# A minibinder for a SnoaL-like protein from Psilocybe

The starting design is a 73-residue minibinder that lays three strands, a helix and several loops against a SnoaL-like domain-containing protein from Psilocybe.

Target: MSTSEITRQVAQEWFGYVQNHHYEKLDALATPTANWWVGGSKDKIPVAGDMPYPQRRQSTQQLNEGADKSSTELVGLTVDGSVAVLEVHRTLDGPGEKHYDTYAIVKLILNEEGKIQEVREYLDFFALFKYLGVPGF

Starting binder: MPYLLVLMDKKKPGKHSVLENAEDDPKLKKAVEEIDMEEAKEVSGNLELAQKFAERVEKFLKEKGLDYDVIIL

The two are predicted to dock like this:
Amino acid sequence: MSTSEITRQVAQEWFGYVQNHHYEKLDALATPTANWWVGGSKDKIPVAGDMPYPQRRQSTQQLNEGADKSSTELVGLTVDGSVAVLEVHRTLDGPGEKHYDTYAIVKLILNEEGKIQEVREYLDFFALFKYLGVPGF
Amino acid sequence: MPYLLVLMDKKKPGKHSVLENAEDDPKLKKAVEEIDMEEAKEVSGNLELAQKFAERVEKFLKEKGLDYDVIIL
């Protein structure tokens, strides 16, 4: 199996676990030292920056399980070598008829053993902060 | 930059507030006013310290009869 074929399979597994709320299986796809970075101006935007993959996974899980409804759909998947780029459509329905409906890019970088070593996520902070009730949004 | 702390009610899925703006529940809002927000800023640059702070906030809220998870974003 080529590196790209392995990478595509891992990316599809990763997405399937996210979509189907099998968050407990996500940590097994990554190395113990994997990092999950969220793009943004670290000094100015909370959430932006590095966090250990298990902690970011836990936080993502809690946010989705805490919503009245959550949905994630795969818009596109591009693979080259050990890198997968997913475009996803996320919706969350929360308290007070709060609604989150926007897109994110998730980049997965695998090591030579086919394990996720880095996640680089780009998301819509305006939508997220408005959904969460952050003052000023 | 500080982590964002989100308070999520364990008994009412879909109910959450950020620590800085707990307006949805008067009991939660009153309890949050007792939390040291300057400490929240001080721990935000270190995940381990933020996790310990989040655990203390969870315990404090539980002592007030509020069963919440504190999510670190």
């Amino acid at each position: 199996m080529s590196t790209s074929e392995i990478t595509r399979q891992v990316a599809q597994e990763w997405f399937g676990y996210v979509q189907n709320h099998h968050y407990e299986k996500l940590d097994a796809l990554a190395t113990p030292t994997a990092n999950w970075w969220v793009g943004g101006s670290k000094d100015k935007i909370p959430v932006a920056g590095d966090m250990p993959y298990p902690q970011r996974r836990q936080s993502t899980q809690q946010l989705n399980e805490g919503a009245d409804k959550s949905s994630t759909e795969l818009v596109g998947l591009t693979v080259d070598g050990s890198v997968a780029v997913l475009e996803v459509h996320r919706t969350l329905d929360g308290p007070g008829e709060k609604h989150y409906d926007t897109y994110a890019i998730v980049k997965l970088i695998l090591n030579e053993e086919g394990k996720i070593q880095e996640v680089r996520e780009y998301l819509d902070f305006f939508a997220l902060f408005k959904y969460l009730g952050v003052p000023g949004f | 930059m500080p982590y964002l702390l989100v308070l999520m009610d364990k008994k009412k899925p879909g109910k959450h507030s950020v620590l800085e703006n707990a307006e949805d529940d008067p009991k939660l809002k009153k309890a949050v006013e007792e939390i040291d927000m300057e400490e929240a800023k001080e721990v935000s640059g270190n995940l381990e310290l933020a996790q310990k702070f989040a655990e203390r906030v969870e315990k404090f809220l539980k002592e007030k009869g509020l069963d919440y998870d504190v999510i670190i974003l």

The binder's N-terminus meets the target's loop at K42–I45. Its strands cover the target's V47, L132 and V134 and the helix bearing S59, Q62 and L63, while its helix 3 rests on the target's M51, P52 and Q55.

All structures here are predictions, and every binding outcome is computed from them rather than measured. Each candidate is built from the reference, the best design so far, and compared with it.

## Loops, helix 3 and the strands

With D24E installed, the binder is predicted to be about equivalent. The binder's loop residue D24 has no stable contact, whereas the longer glutamate forms a salt bridge with the target's K98. Exposed charge pairs compete with water, which may explain the lack of gain. The mutation is not kept.

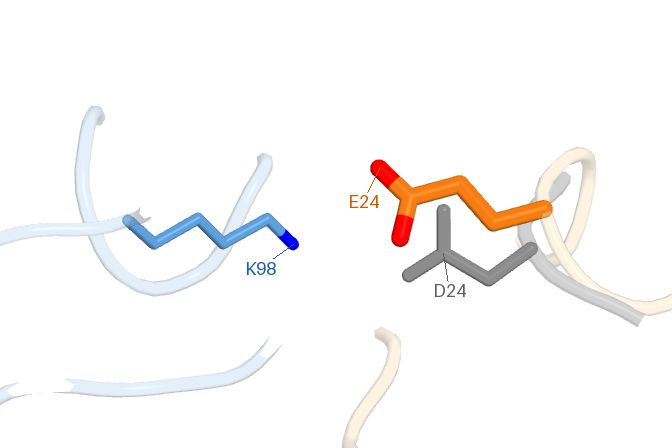
D24E beside the target's K98, with the old side chain gray, the new one orange and target residues blue. These views use one predicted model apiece and draw its polar contacts as dashes; a bond that most other predictions lack is treated as absent in the text.

With L47M and I72Q in place, predicted binding is weaker. In the reference, L47 of helix 3 lies against the target's M51, P52 and Q55, and the backbone of I72 in strand 3 hydrogen-bonds to the target's S59. The candidate cannot be placed reliably, so the two effects remain entangled, and both mutations are dropped.

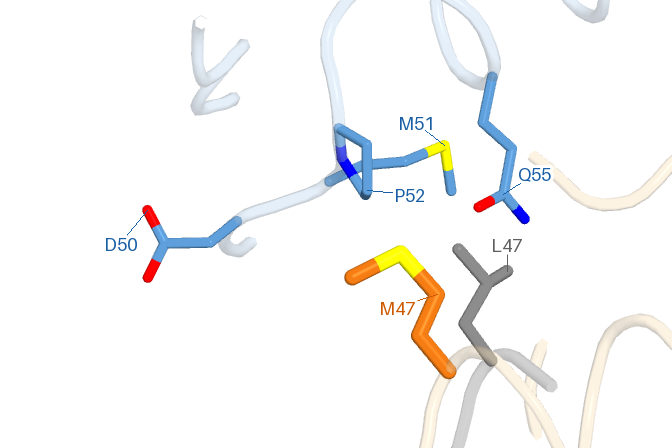
L47M with the target's D50, M51, P52 and Q55.

The M8N and I71Q variant shows sharply reduced predicted binding and is discarded. The binder's M8, in strand 1, touches the target's Q62 and G66, and its I71, in strand 3, touches S59 and Q62. Two nonpolar side chains become amides and the binding mode turns uncertain, but either change could be responsible.

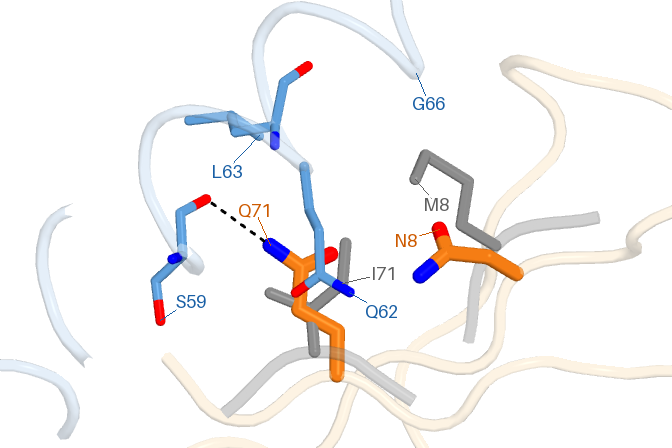
I71Q and M8N with the target's S59, Q62, L63 and G66.

In the N21Y variant, modelled recognition of the target is intact. The binder's loop residue N21 hydrogen-bonds to the backbone of the target's G133 and leans on P135. Tyrosine keeps only the proline contact, so that hydrogen bond appears dispensable. With no gain, the reference stays.

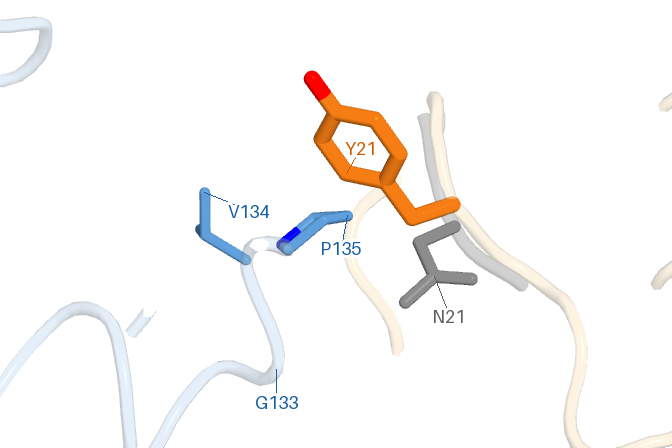
N21Y with the target's G133, V134 and P135.

With L47K installed, the binder is expected to be far inferior. No dependable pose emerges. Lysine brings a charge where leucine covered the target's M51 and P52, and this largely nonpolar patch probably cannot repay the cost of stripping away its water. L47 stays.

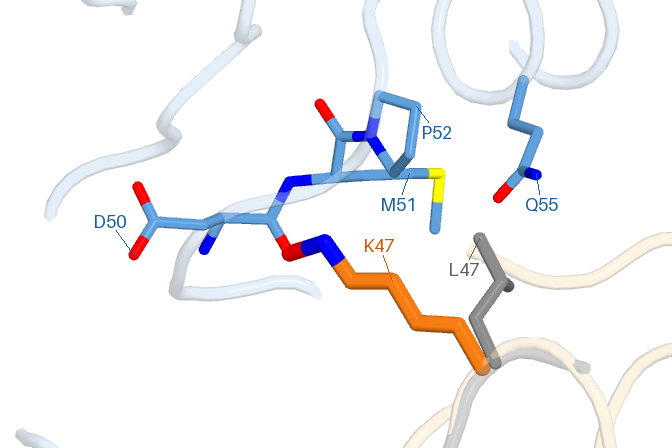
L47K with the target's D50, M51, P52 and Q55.

## Strand 2 and the chain ends

With H16K and L73Y in place, computed binding is much weaker, and the pair is dropped. The binder's H16, in strand 2, contacts the target's P95, Y131 and L132 and hydrogen-bonds to the Y131 backbone. Its C-terminal L73 meets the target's L63. Either the added charge or the bulkier ring could explain why the candidate finds no convincing fit.

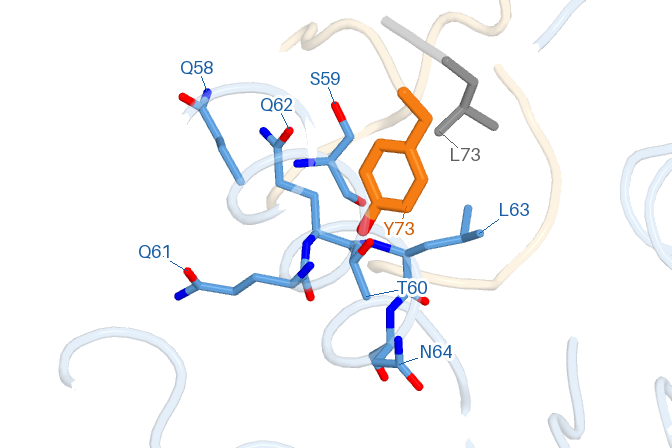
L73Y, with the variant overlaid on the earlier design's pose, beside the target's Q58–N64.

The M1R and N21D variant shows greatly reduced predicted binding and is set aside. The binder's M1 had rested on the target's K42, D43 and I45. At binder position 21, aspartate cannot donate a side-chain hydrogen bond to the target's G133, although tyrosine managed without that bond. With the placement unresolved, the cause stays open.

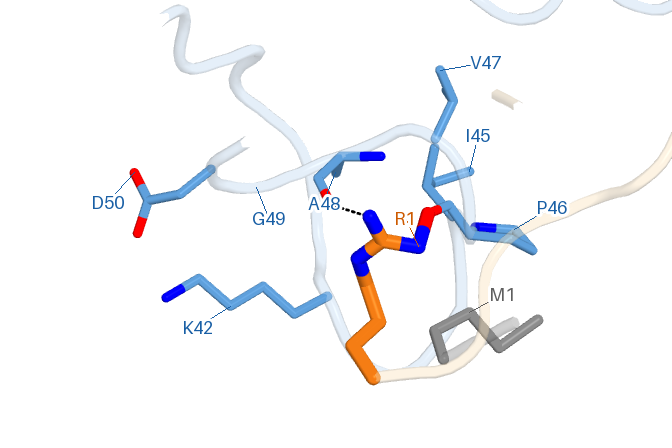
M1R with the target's K42 and I45–D50.

## The strands and their neighbors

In the M8Q variant, predicted recognition is better. Where the binder's methionine only touched the target's Q62 and G66, glutamine hydrogen-bonds to the Q62 backbone and still touches G66. It offers similar length with a polar tip, which plausibly suits this site. Other contacts shift too: the binder's G14 and H16 gain hydrogen bonds to the target's K98, while H16 loses its bond to Y131. This candidate becomes the reference.

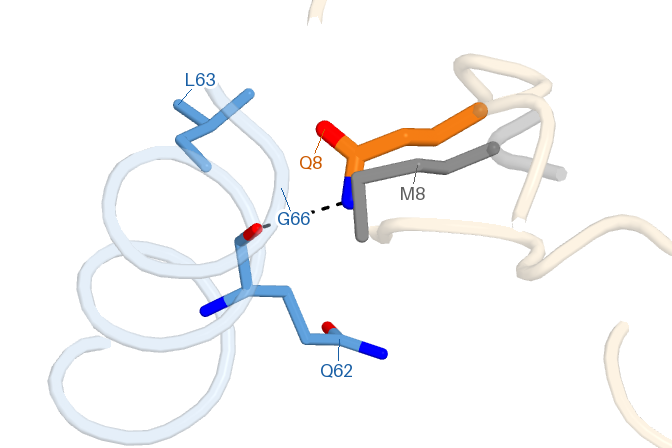
M8Q with the target's Q62, L63 and G66.

With M1R and I72L installed, the binder is predicted to be far poorer. In this reference, M1 makes a backbone hydrogen bond with the target's K42 and touches D43 and P46. Arginine instead bonds to the target's A48 backbone, close to the like-charged R56. The binder's L72 only grazes the target, losing the hydrogen bond to S59, and its L4 slips off the target's V47. These losses may matter, but neither mutation is isolated, and neither is kept.

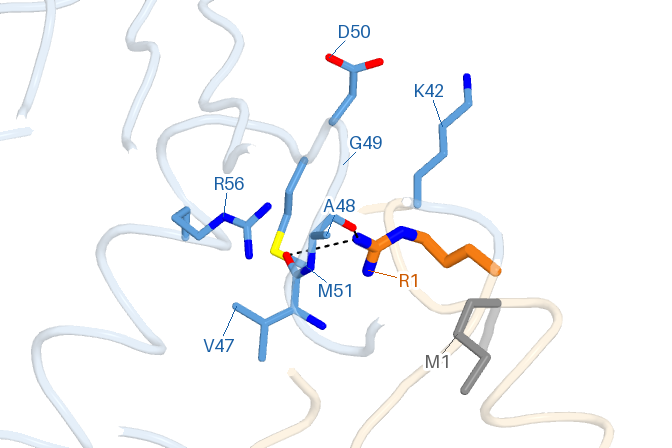
M1R with the target's K42, V47–M51 and R56.

With L4Y in place, modelled binding is much weaker. The binder's L4, in strand 1, sits against the target's V47, and tyrosine leaves no trustworthy pose. A large ring with a hydroxyl probably fits this nonpolar spot poorly, so leucine remains.

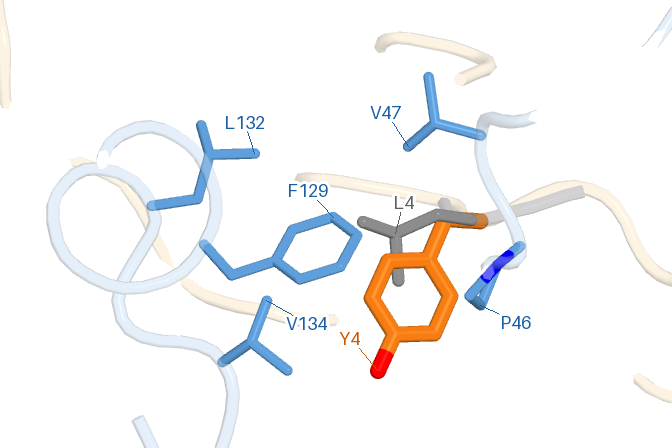
L4Y with the target's P46, V47, F129, L132 and V134.

The H16V variant shows essentially unchanged predicted binding. The binder's histidine bonds to the target's K98 and touches Y131 and L132. Valine keeps the Y131 contact and bonds to K98 through its backbone. The binder's V18 gains a backbone hydrogen bond with the target's L132, while its G14 loses one to K98. Gains and losses seem to cancel, and the reference stands.

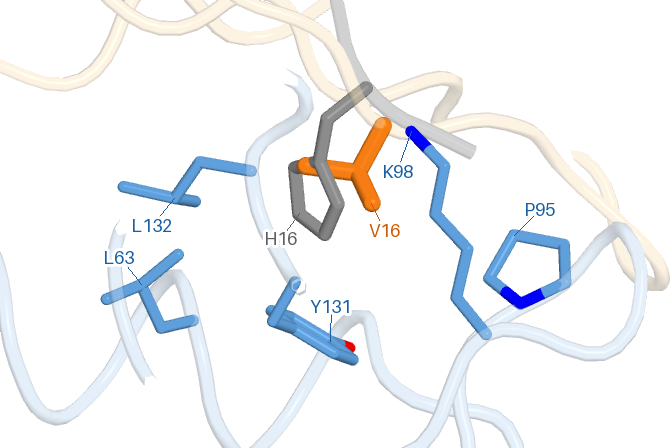
H16V with the target's L63, P95, K98, Y131 and L132.

In the L73A variant, computed recognition is far poorer. The binder's L73 spans the target's V47 and L63, which a lone methyl group is unlikely to do, and the binding mode becomes uncertain. This single mutation points to leucine as an anchor, and L73 stays.

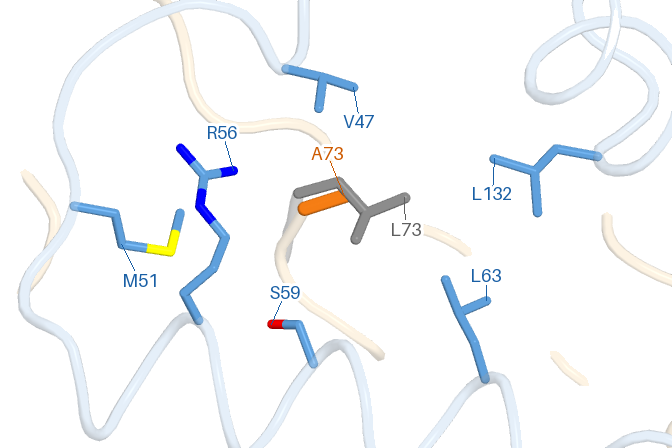
L73A, with the variant overlaid on the earlier design's pose, among the target's V47, M51, R56, S59, L63 and L132.

## The N-terminal loop and accompanying sites

With M1R and H16V installed, the binder is predicted to be superior. The binder's R1 leaves the methionine's site by the target's K42, lies along V47, A48 and G49, and hydrogen-bonds to the backbones of A48 and D50. Arginine has several donors suited to backbone carbonyls, which may outweigh the nearby charge of the target's R56. The binder's V16 and V18 again form backbone bonds with the target's K98 and L132, respectively.

Because H16V alone is neutral, arginine probably supplies the gain, though it may need valine alongside. Its earlier setbacks may therefore reflect its partner mutations. Both changes enter the reference.

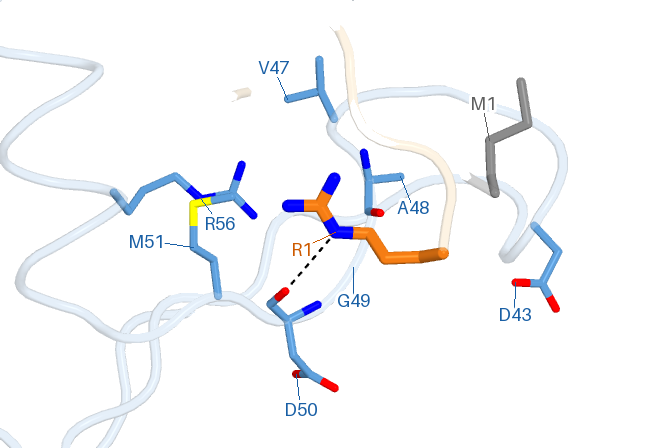
M1R with the target's D43, V47–M51 and R56.

With P2K and L73E in place, predicted binding is much weaker, with no credible pose, and both are dropped. The binder's P2 had touched the target's D43. Glutamate puts a charge where L73 met the target's nonpolar V47 and L63. Given the alanine result, that is the likelier cause, though the pair cannot establish it.

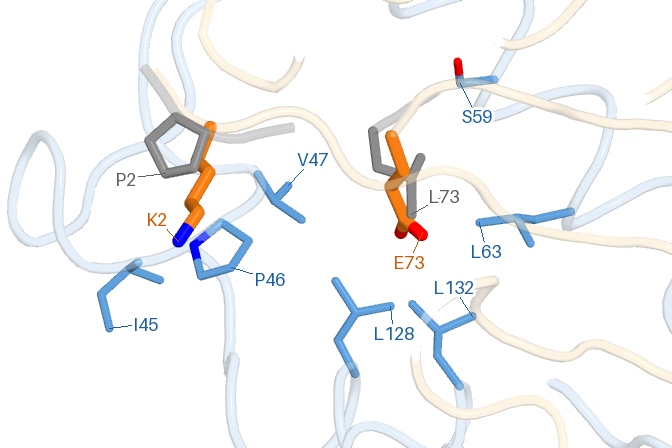
L73E and P2K, with the variant overlaid on the earlier design's pose, near the target's I45–V47, S59, L63, L128 and L132.

The P2K and E20N variant shows strongly reduced modelled binding and is not kept. The binder's K2 only brushes the target's P46 and V47, and its loop residue 20 loses contact with the target's P135. Its L4 also parts from the target's F129 and V134. The interface seems to loosen at several points, with neither mutation clearly responsible.

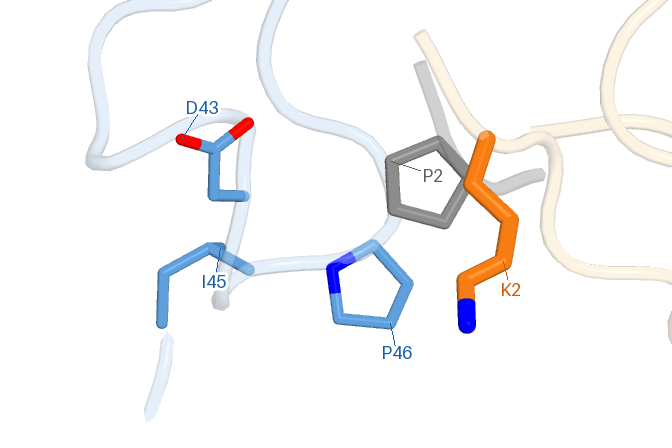
P2K with the target's D43, I45 and P46.

In the P2K and D69N variant, predicted recognition is better. The binder's K2 now touches the target's P46 and makes backbone hydrogen bonds with K42 and V47. Unlike proline, lysine has a backbone NH to donate, yet the same mutation makes no such bonds alongside E20N. Binder position 69, in strand 3, scarcely reaches the target's Q62 before or after, so contacts do not explain its role. The credit belongs to the pair, and both are kept.

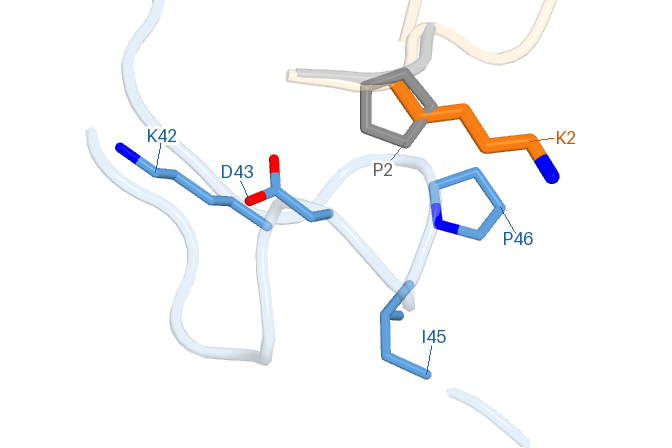
P2K with the target's K42, D43, I45 and P46.

## What the target asks of a binder

That candidate is the best overall. It carries M1R, P2K, M8Q, H16V and D69N, has a confidently modelled interface, and is predicted to bind far better than the start.

Final binder: RKYLLVLQDKKKPGKVSVLENAEDDPKLKKAVEEIDMEEAKEVSGNLELAQKFAERVEKFLKEKGLDYNVIIL

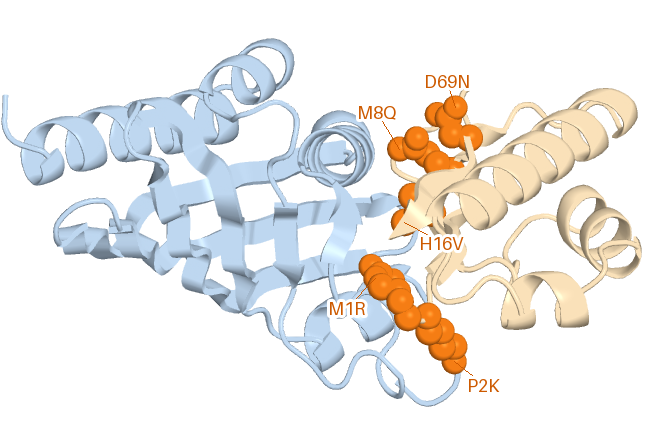
The final complex, with the target pale blue, the binder pale orange and side chains that differ from the start as orange spheres.

The predictions favor three leucines on the binder: L4 against the target's P46, V47, F129 and V134, L73 against V47 and L63, and L47 against P52 and Q55. They disfavor tyrosine at 4, alanine at 73 and lysine at 47. The binder's I71, I72 and E20 are also worth retaining, though they are only changed in pairs.

Around these anchors, the predictions favor hydrogen bonds to the target's backbone: binder Q8 to Q62, and binder R1 and K2 to the loop spanning K42–D50. R1 helps only when introduced with H16V, and K2 only with D69N. Binder positions 16, 21 and 24 tolerate valine, tyrosine and glutamate, respectively, but a new salt bridge to the target's K98 brings no predicted advantage.